Scientist: A methionine juts from a helix at this site, next to a stretch of sheet. The target is an archaeal DUF3303 domain-containing protein: MKYLLFWEQKEMDPAERAEFSRGAREERRDEERFGKVVLPPHFYATYKGVTVVEIDDPKQLANRMALVAPYTRIRAVPLVRSTMFSESAEELGRA

The starting minibinder is: SSEIEKEEEEIKKGVKIIIEMGKYILENIKGSGLSKKKKLEVVENVIELLEDIVASLKGNPAFDETVKQLKKAIKALKDVKDEIEKMPDDN

Folding the sequences together gives this model.
């Protein structure tokens, strides 16, 4: 299932920032532990951003929260395909 | 059933994974190798996440059972947070 992750960062000193940056790279490489990245991290405000991931095992989400703590908090919402628009998307794909 | 009911069932399915993540944290965080600071941050983040979902779902009868499960998990996680707060600080 796809999840929209809202994340918010705390201020980090250079050592903390280096540690966080390394962890984020590991996350992208290990899809079994952290889920598949569908949309890579994007900022929408200072210290705030979104990522879209595919999570099928609850441990994948738990691992993400543990990886980024204590520098980043994550909120997650399931992305459910709208039935109102799903047939239109398929028709566009066929054209 | 209706298209709305199908969407509601998919939402419940997605929230169930989040509830199971919360249960996994509840069962494993105290004995984990994480620092006290990391343990508290993870548990506080999970509580905040579950509370946000409750706020978005409450008031819709289709999610009454889901909201009950979320609130039960939140209560248990708050108790675990209190237990972690009593642990010795890491050196």
């Amino acid at each position: 299932m796809k999840y929209l992750l809202f994340w918010e960062q705390k201020e980090m000193d250079p050592a903390e920032r280096a540690e966080f940056s390394r962890g984020a790279r590991e996350e992208r490489r290990d899809e079994e532990r952290f889920g598949k990245v569908v949309l890579p991290p994007h900022f929408y405000a200072t210290y705030k951003g979104v990522t879209v991931v595919e999570i099928d095992d609850p441990k994948q989400l738990a691992n993400r929260m543990a990886l980024v703590a204590p520098y980043t908090r994550i909120r997650a919402v399931p992305l459910v395909r709208s039935t109102m628009f799903s047939e239109s998307a398929e028709e566009l794909g066929r054209a | 059933s209706s298209e709305i009911e199908k969407e509601e069932e998919e939402i419940k399915k997605g929230v169930k994974i989040i509830i199971e993540m919360g249960k996994y944290i509840l069962e494993n965080i105290k004995g984990s190798g994480l620092s006290k600071k990391k343990k508290l941050e993870v548990v506080e983040n999970v509580i905040e996440l579950l509370e946000d979902i409750v706020a978005s779902l409450k008031g819709n009868p289709a999610f009454d059972e889901t909201v009950k499960q979320l609130k039960k998990a939140i209560k248990a996680l708050k108790d675990v947070k209190d237990e972690i707060e009593k642990m010795p600080d890491d050196n």

Colleague: Every structure and effect here is predicted; none is measured. The binder lays two helices across that methionine, M65, and its surroundings. Substituted positions are the binder's, and the residues they contact are the target's.

Scientist: Take E to L at position 7, I to V at 17 and K to H at 38. Is predicted binding stronger or weaker?

Colleague: Neither; about equal, so the starting design remains the current lead. L7 trades a hydrogen bond to T83's backbone for contact with V80. The smaller V17 still reaches Y3 and P58, and H38 keeps the bond to A66's backbone.

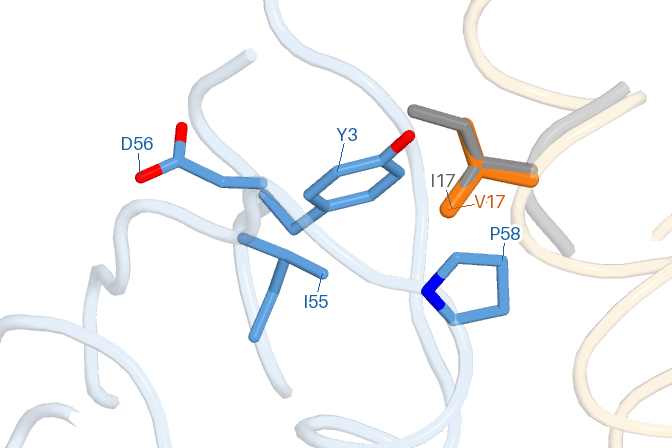
I to V at position 17 near target Y3 and P58, with the old side chain gray, the new orange and target residues blue. These views use one predicted model apiece and draw its polar contacts as dashes; the discussion ignores those that don't recur across predictions.

Scientist: Do E to D at position 20, N to Q at 45 and K to A at 75 bring a predicted affinity gain?

Colleague: Yes, and this variant becomes the current lead. The longer Q45 keeps the hydrogen bond to I74's backbone, adds one to T72's and touches A69. D20 still meets P58, and position 75 makes no lasting contact. Q45's reach may explain the gain, though it isn't tested alone.

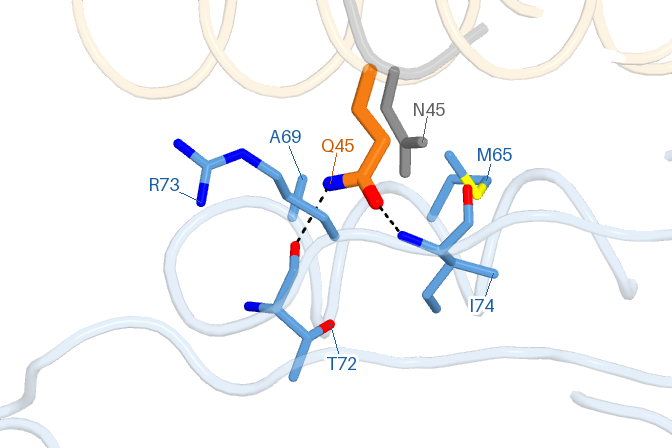
N to Q at position 45, with target M65, A69, T72, R73 and I74.

Scientist: Do I to T at position 11, I to V at 17 and Q to L at 45 weaken or strengthen the modelled grip?

Colleague: Neither, so they are dropped. T11 only grazes V80. L45 keeps glutamine's packing but cannot make its hydrogen bonds. Binder K38 gains bonds to the backbone of A66 and A69, perhaps compensating.

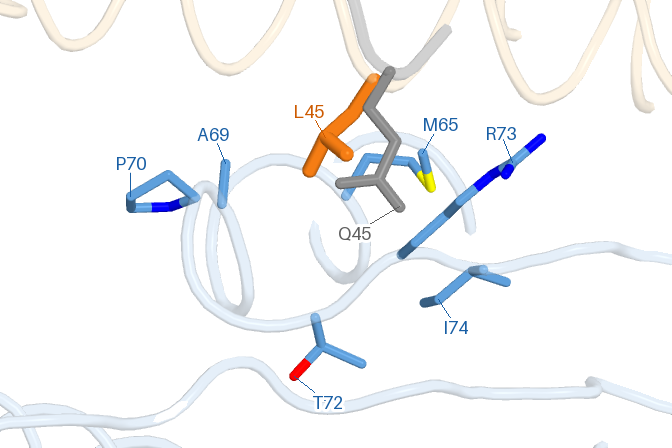
Q to L at position 45, with target M65, A69 and T72 to I74.

Scientist: Stronger or weaker in prediction: E to Q at position 3, I to F at 25 and L to F at 49?

Colleague: Weaker. Q3 loses a hydrogen bond to T83. F25 adds M65 and F49 adds L61 and I74, but binder I18 loses A76. The rings may crowd the interface despite touching more.

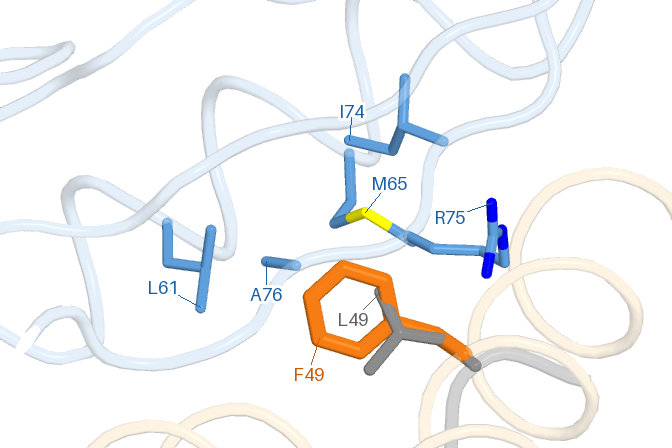
L to F at position 49, with target L61, M65 and I74 to A76.

Scientist: Is affinity expected to rise with M to K at position 21, Y to F at 24 and K to M at 38?

Colleague: No, it drops sharply, and no reliable pose emerges. In the current lead, M21 nestles among P58, L61, A62 and M65, while Y24 rests on K59 and A62. A charge in methionine's nonpolar niche is a plausible cause.

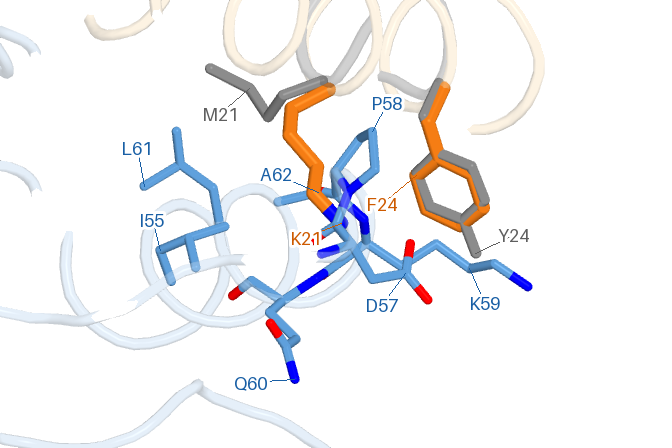
M to K at position 21 and Y to F at 24, overlaid on the earlier pose near target P58, K59, L61 and A62.

Scientist: What happens to the predicted grip with G to N at position 14, I to L at 25 and D to E at 52?

Colleague: It weakens greatly, leaving the binder's placement uncertain. In the current lead, I25 touches A62, D52 pairs with R75, and G14's backbone hydrogen-bonds to Y3. That close approach may leave little room for a side chain.

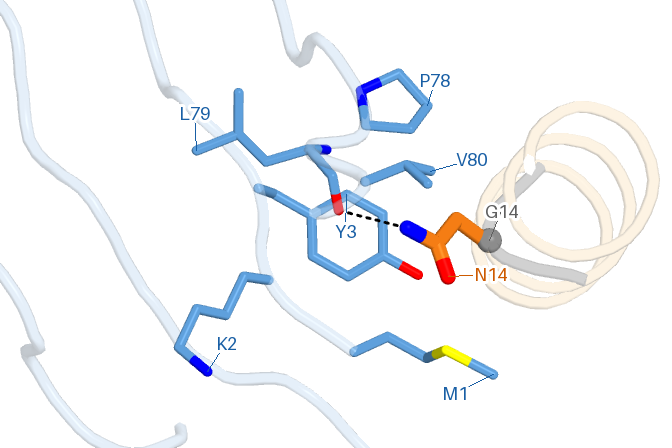
G to N at position 14, with target M1, Y3 and P78.

Scientist: Try I to W at position 18, V to M at 42 and I to W at 53. Stronger or weaker, as modelled?

Colleague: Much weaker. W18 adds L5 and L61, M42 moves from A69 to A62, M65 and A66, and W53 spreads over A76 to P78. Yet binder I11 loses V80, I17 loses Y3 and D52 loses its salt bridge. The bulk probably disturbs the fit.

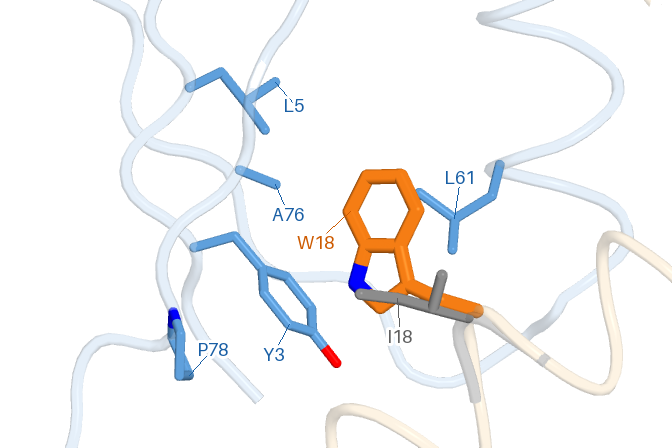
I to W at position 18, with target Y3, L5, L61 and A76.

Scientist: Do I to F at position 11, G to Y at 14 and M to I at 21 improve predicted affinity?

Colleague: No, it falls steeply, with no convincing pose. Rings replace I11 against V80 and the glycine beside Y3, while a branched side chain replaces flexible M21. Any of these could spoil the fit.

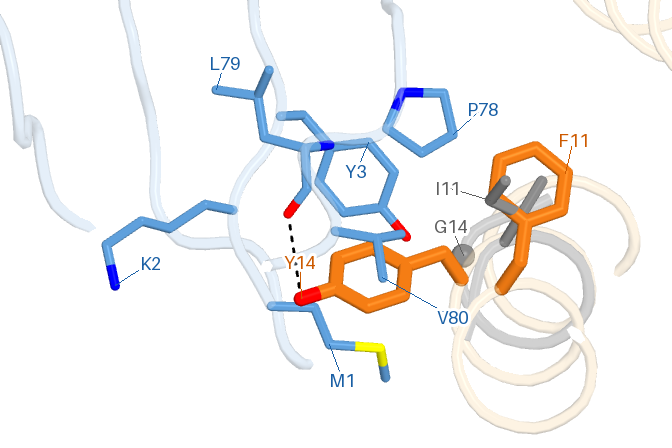
G to Y at position 14 and I to F at 11, with target Y3, P78 and V80.

Scientist: Do E to L at position 10, M to E at 21 and I to V at 53 loosen or tighten the modelled hold?

Colleague: They loosen it greatly, and the binder sits differently. L10 leaves V80 for F6 and Y44, E21 meets L39, and V53 meets L79. Methionine's former niche presumably suits a carboxylate poorly.

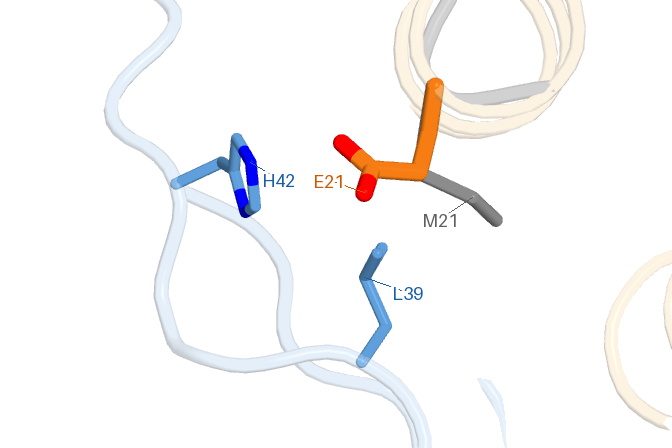
M to E at position 21 near target L39 and H42, with the old binder overlaid on the new pose.

Scientist: Which word fits predicted binding with E to Y at position 3, K to H at 38 and V to T at 42?

Colleague: Stronger, making this the current lead. Binder Y3 gives up glutamate's bond to T83, lies against M84 and E87, and hydrogen-bonds to E87. H38 replaces a salt bridge to E19 with a bond to A66's backbone and contact with P70. T42 shifts from A69 to A66. Tyrosine offers both a ring and a donor, but the credit cannot be divided.

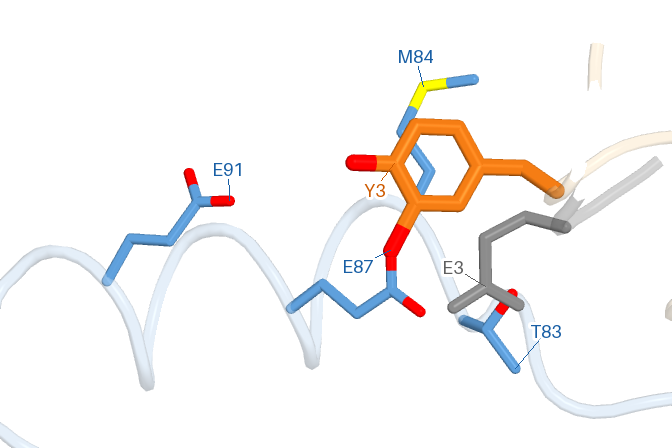
E to Y at position 3, with target T83, M84 and E87.

Scientist: Is there a computed affinity gain from E to L at position 10, M to F at 21 and I to A at 53?

Colleague: No, a large loss, without a dependable pose. In the current lead, E10 touches V80 and I53 only brushes A76. Phenylalanine preserves M21's nonpolar character, so shape may matter there too.

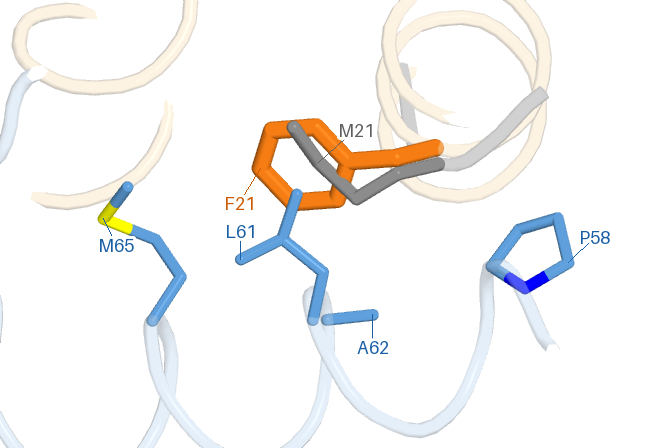
M to F at position 21, with target P58, L61, A62 and M65.

Scientist: How does the predicted grip respond to Y to F at position 3, I to L at 11 and H to D at 38?

Colleague: It weakens drastically, and no pose is trustworthy. F3 lacks the hydroxyl that bonds to E87, and L11 reshapes the side chain facing V80. Aspartate cannot donate histidine's hydrogen bond to A66's backbone, and its charge may repel the carbonyl.

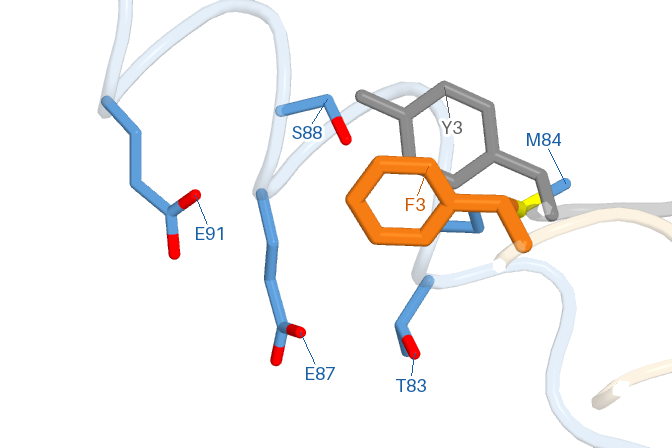
Y to F at position 3, with target M84 and E87.

Scientist: Stronger or weaker by prediction: Y to W at position 3, K to R at 13 and L to I at 49?

Colleague: About equal; the current lead stays. W3 keeps M84 but loses E87, so that hydrogen bond appears dispensable here. I49 keeps M65 but loses R75 and A76, while R13's closer contact with M1 may compensate.

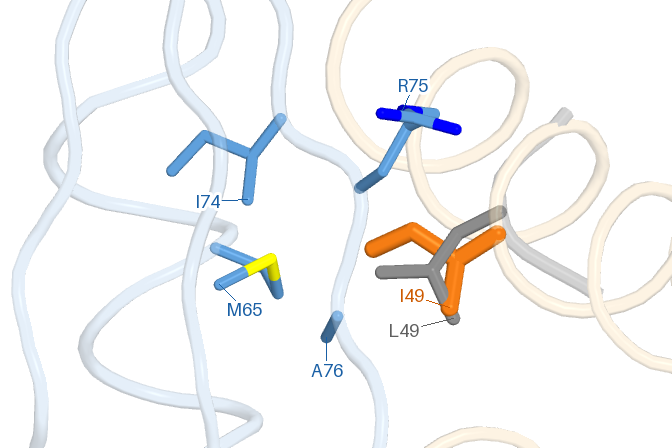
L to I at position 49, with target M65, R75 and A76.

Scientist: Do D to E at position 20, H to K at 38 and L to I at 49 raise expected affinity?

Colleague: No, they reduce it. E20 and K38 keep their predecessors' contacts, I49 loses R75, and binder Y3 loses its bond to E87. The previous variant tolerates similar losses, so the contacts leave this unexplained.

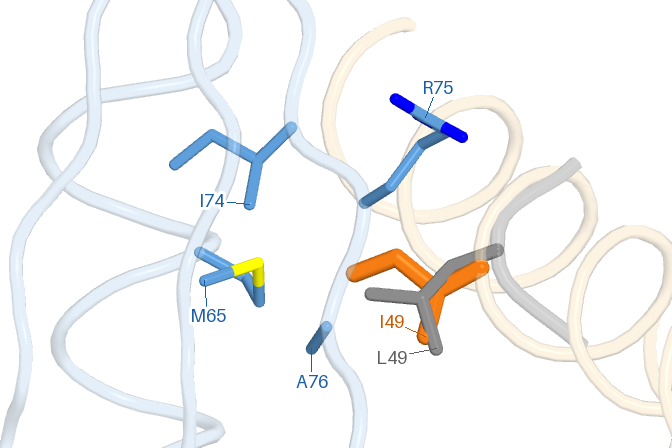
L to I at position 49, with target M65 and I74 to A76.

Scientist: Do E to Q at position 7, E to K at 10 and G to D at 14 weaken or strengthen the computed grip?

Colleague: They weaken it greatly. Q7 loses hydrogen bonds to S82 and T83's backbone, while K10 still touches V80. D14 keeps its backbone bond but places a charge against M1, Y3 and P78, again suggesting that this spot suits glycine.

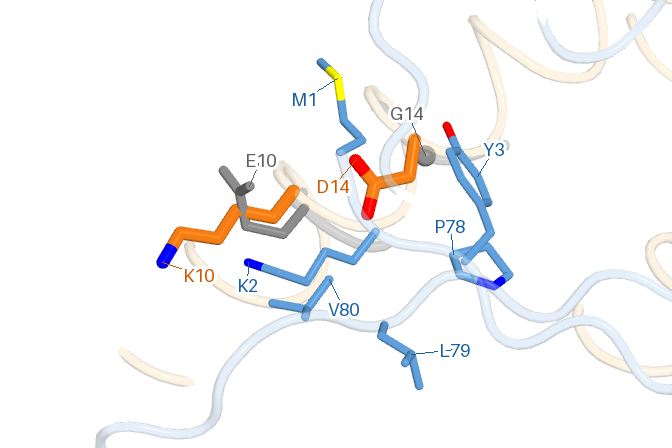
G to D at position 14 and E to K at 10, with target M1, Y3, P78 and V80.

Scientist: Is modelled binding stronger or weaker with M to Y at position 21, L to W at 34 and E to Q at 41?

Colleague: Far weaker, with no credible pose. In the current lead, L34 skims A66 and E41 touches A69. Tyrosine may be too bulky for M21's niche.

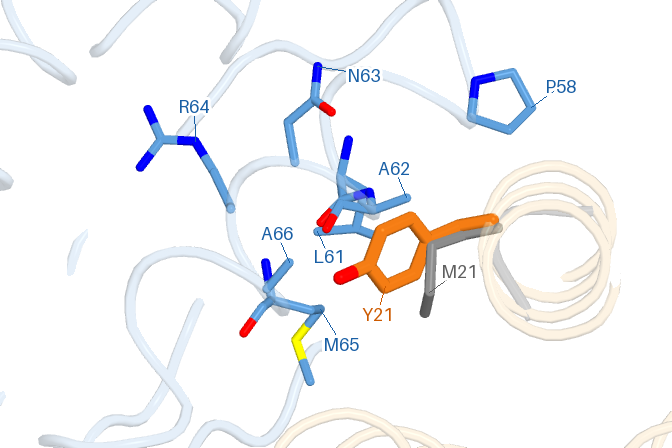
M to Y at position 21, overlaid on the earlier pose near target P58, L61, A62 and M65.

Scientist: Does predicted affinity gain from I to K at position 17, L to R at 34 and T to N at 42?

Colleague: No, it falls a long way. R34 and N42 stay by A66, and K17 even adds hydrogen bonds to the backbone of I55 and D56. These may not repay the cost of shielding its charge from water beside Y3 and P58.

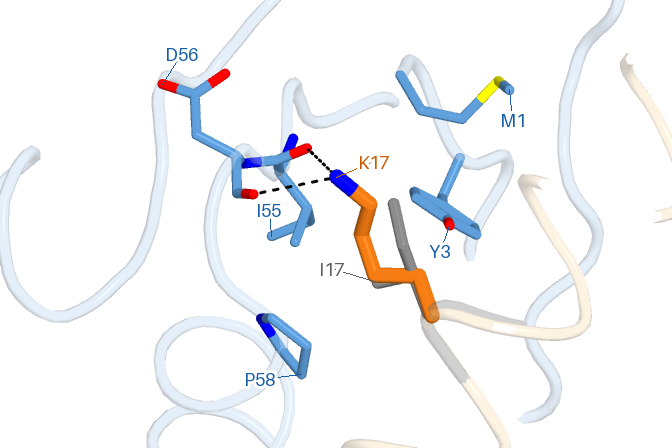
I to K at position 17, with target Y3, I55, D56 and P58.

Scientist: Which design is best overall?

Colleague: The current lead, carrying Y3, D20, H38, T42, Q45 and A75. It is predicted to bind far better than the start, with a confidently modelled interface: SSYIEKEEEEIKKGVKIIIDMGKYILENIKGSGLSKKHKLETVEQVIELLEDIVASLKGNPAFDETVKQLKKAIAALKDVKDEIEKMPDDN

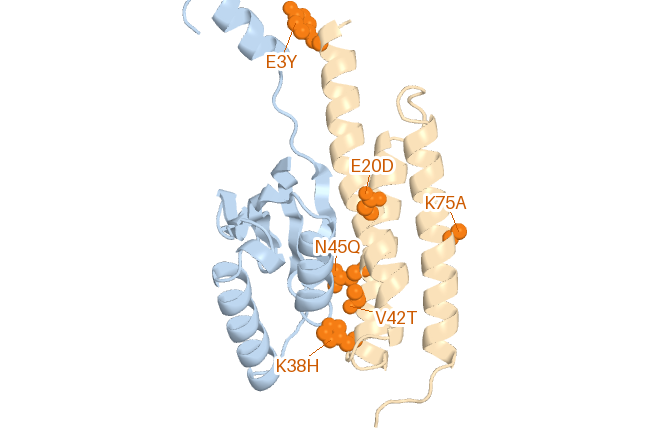
The final complex, target pale blue and binder pale orange, with substituted side chains as orange spheres.

Scientist: What does this target want from a binder?

Colleague: The predictions favor methionine at binder position 21, amid target P58, L61, A62 and M65, and glycine at 14 against target Y3. Every variant replacing either fares far worse, though always alongside other substitutions. Around them, modest aliphatic side chains suit 17, 18, 25 and 49.

Toward the edges, they favor an aromatic at 3 against M84, glutamate at 7 for S82 and T83, and a donor at 38 for A66's backbone. Glutamine at 45 reaches the backbone of T72 and I74, though a leucine variant holds level. They disfavor charge at 14, 17 or 21 and extra bulk in the center, even when it adds contacts.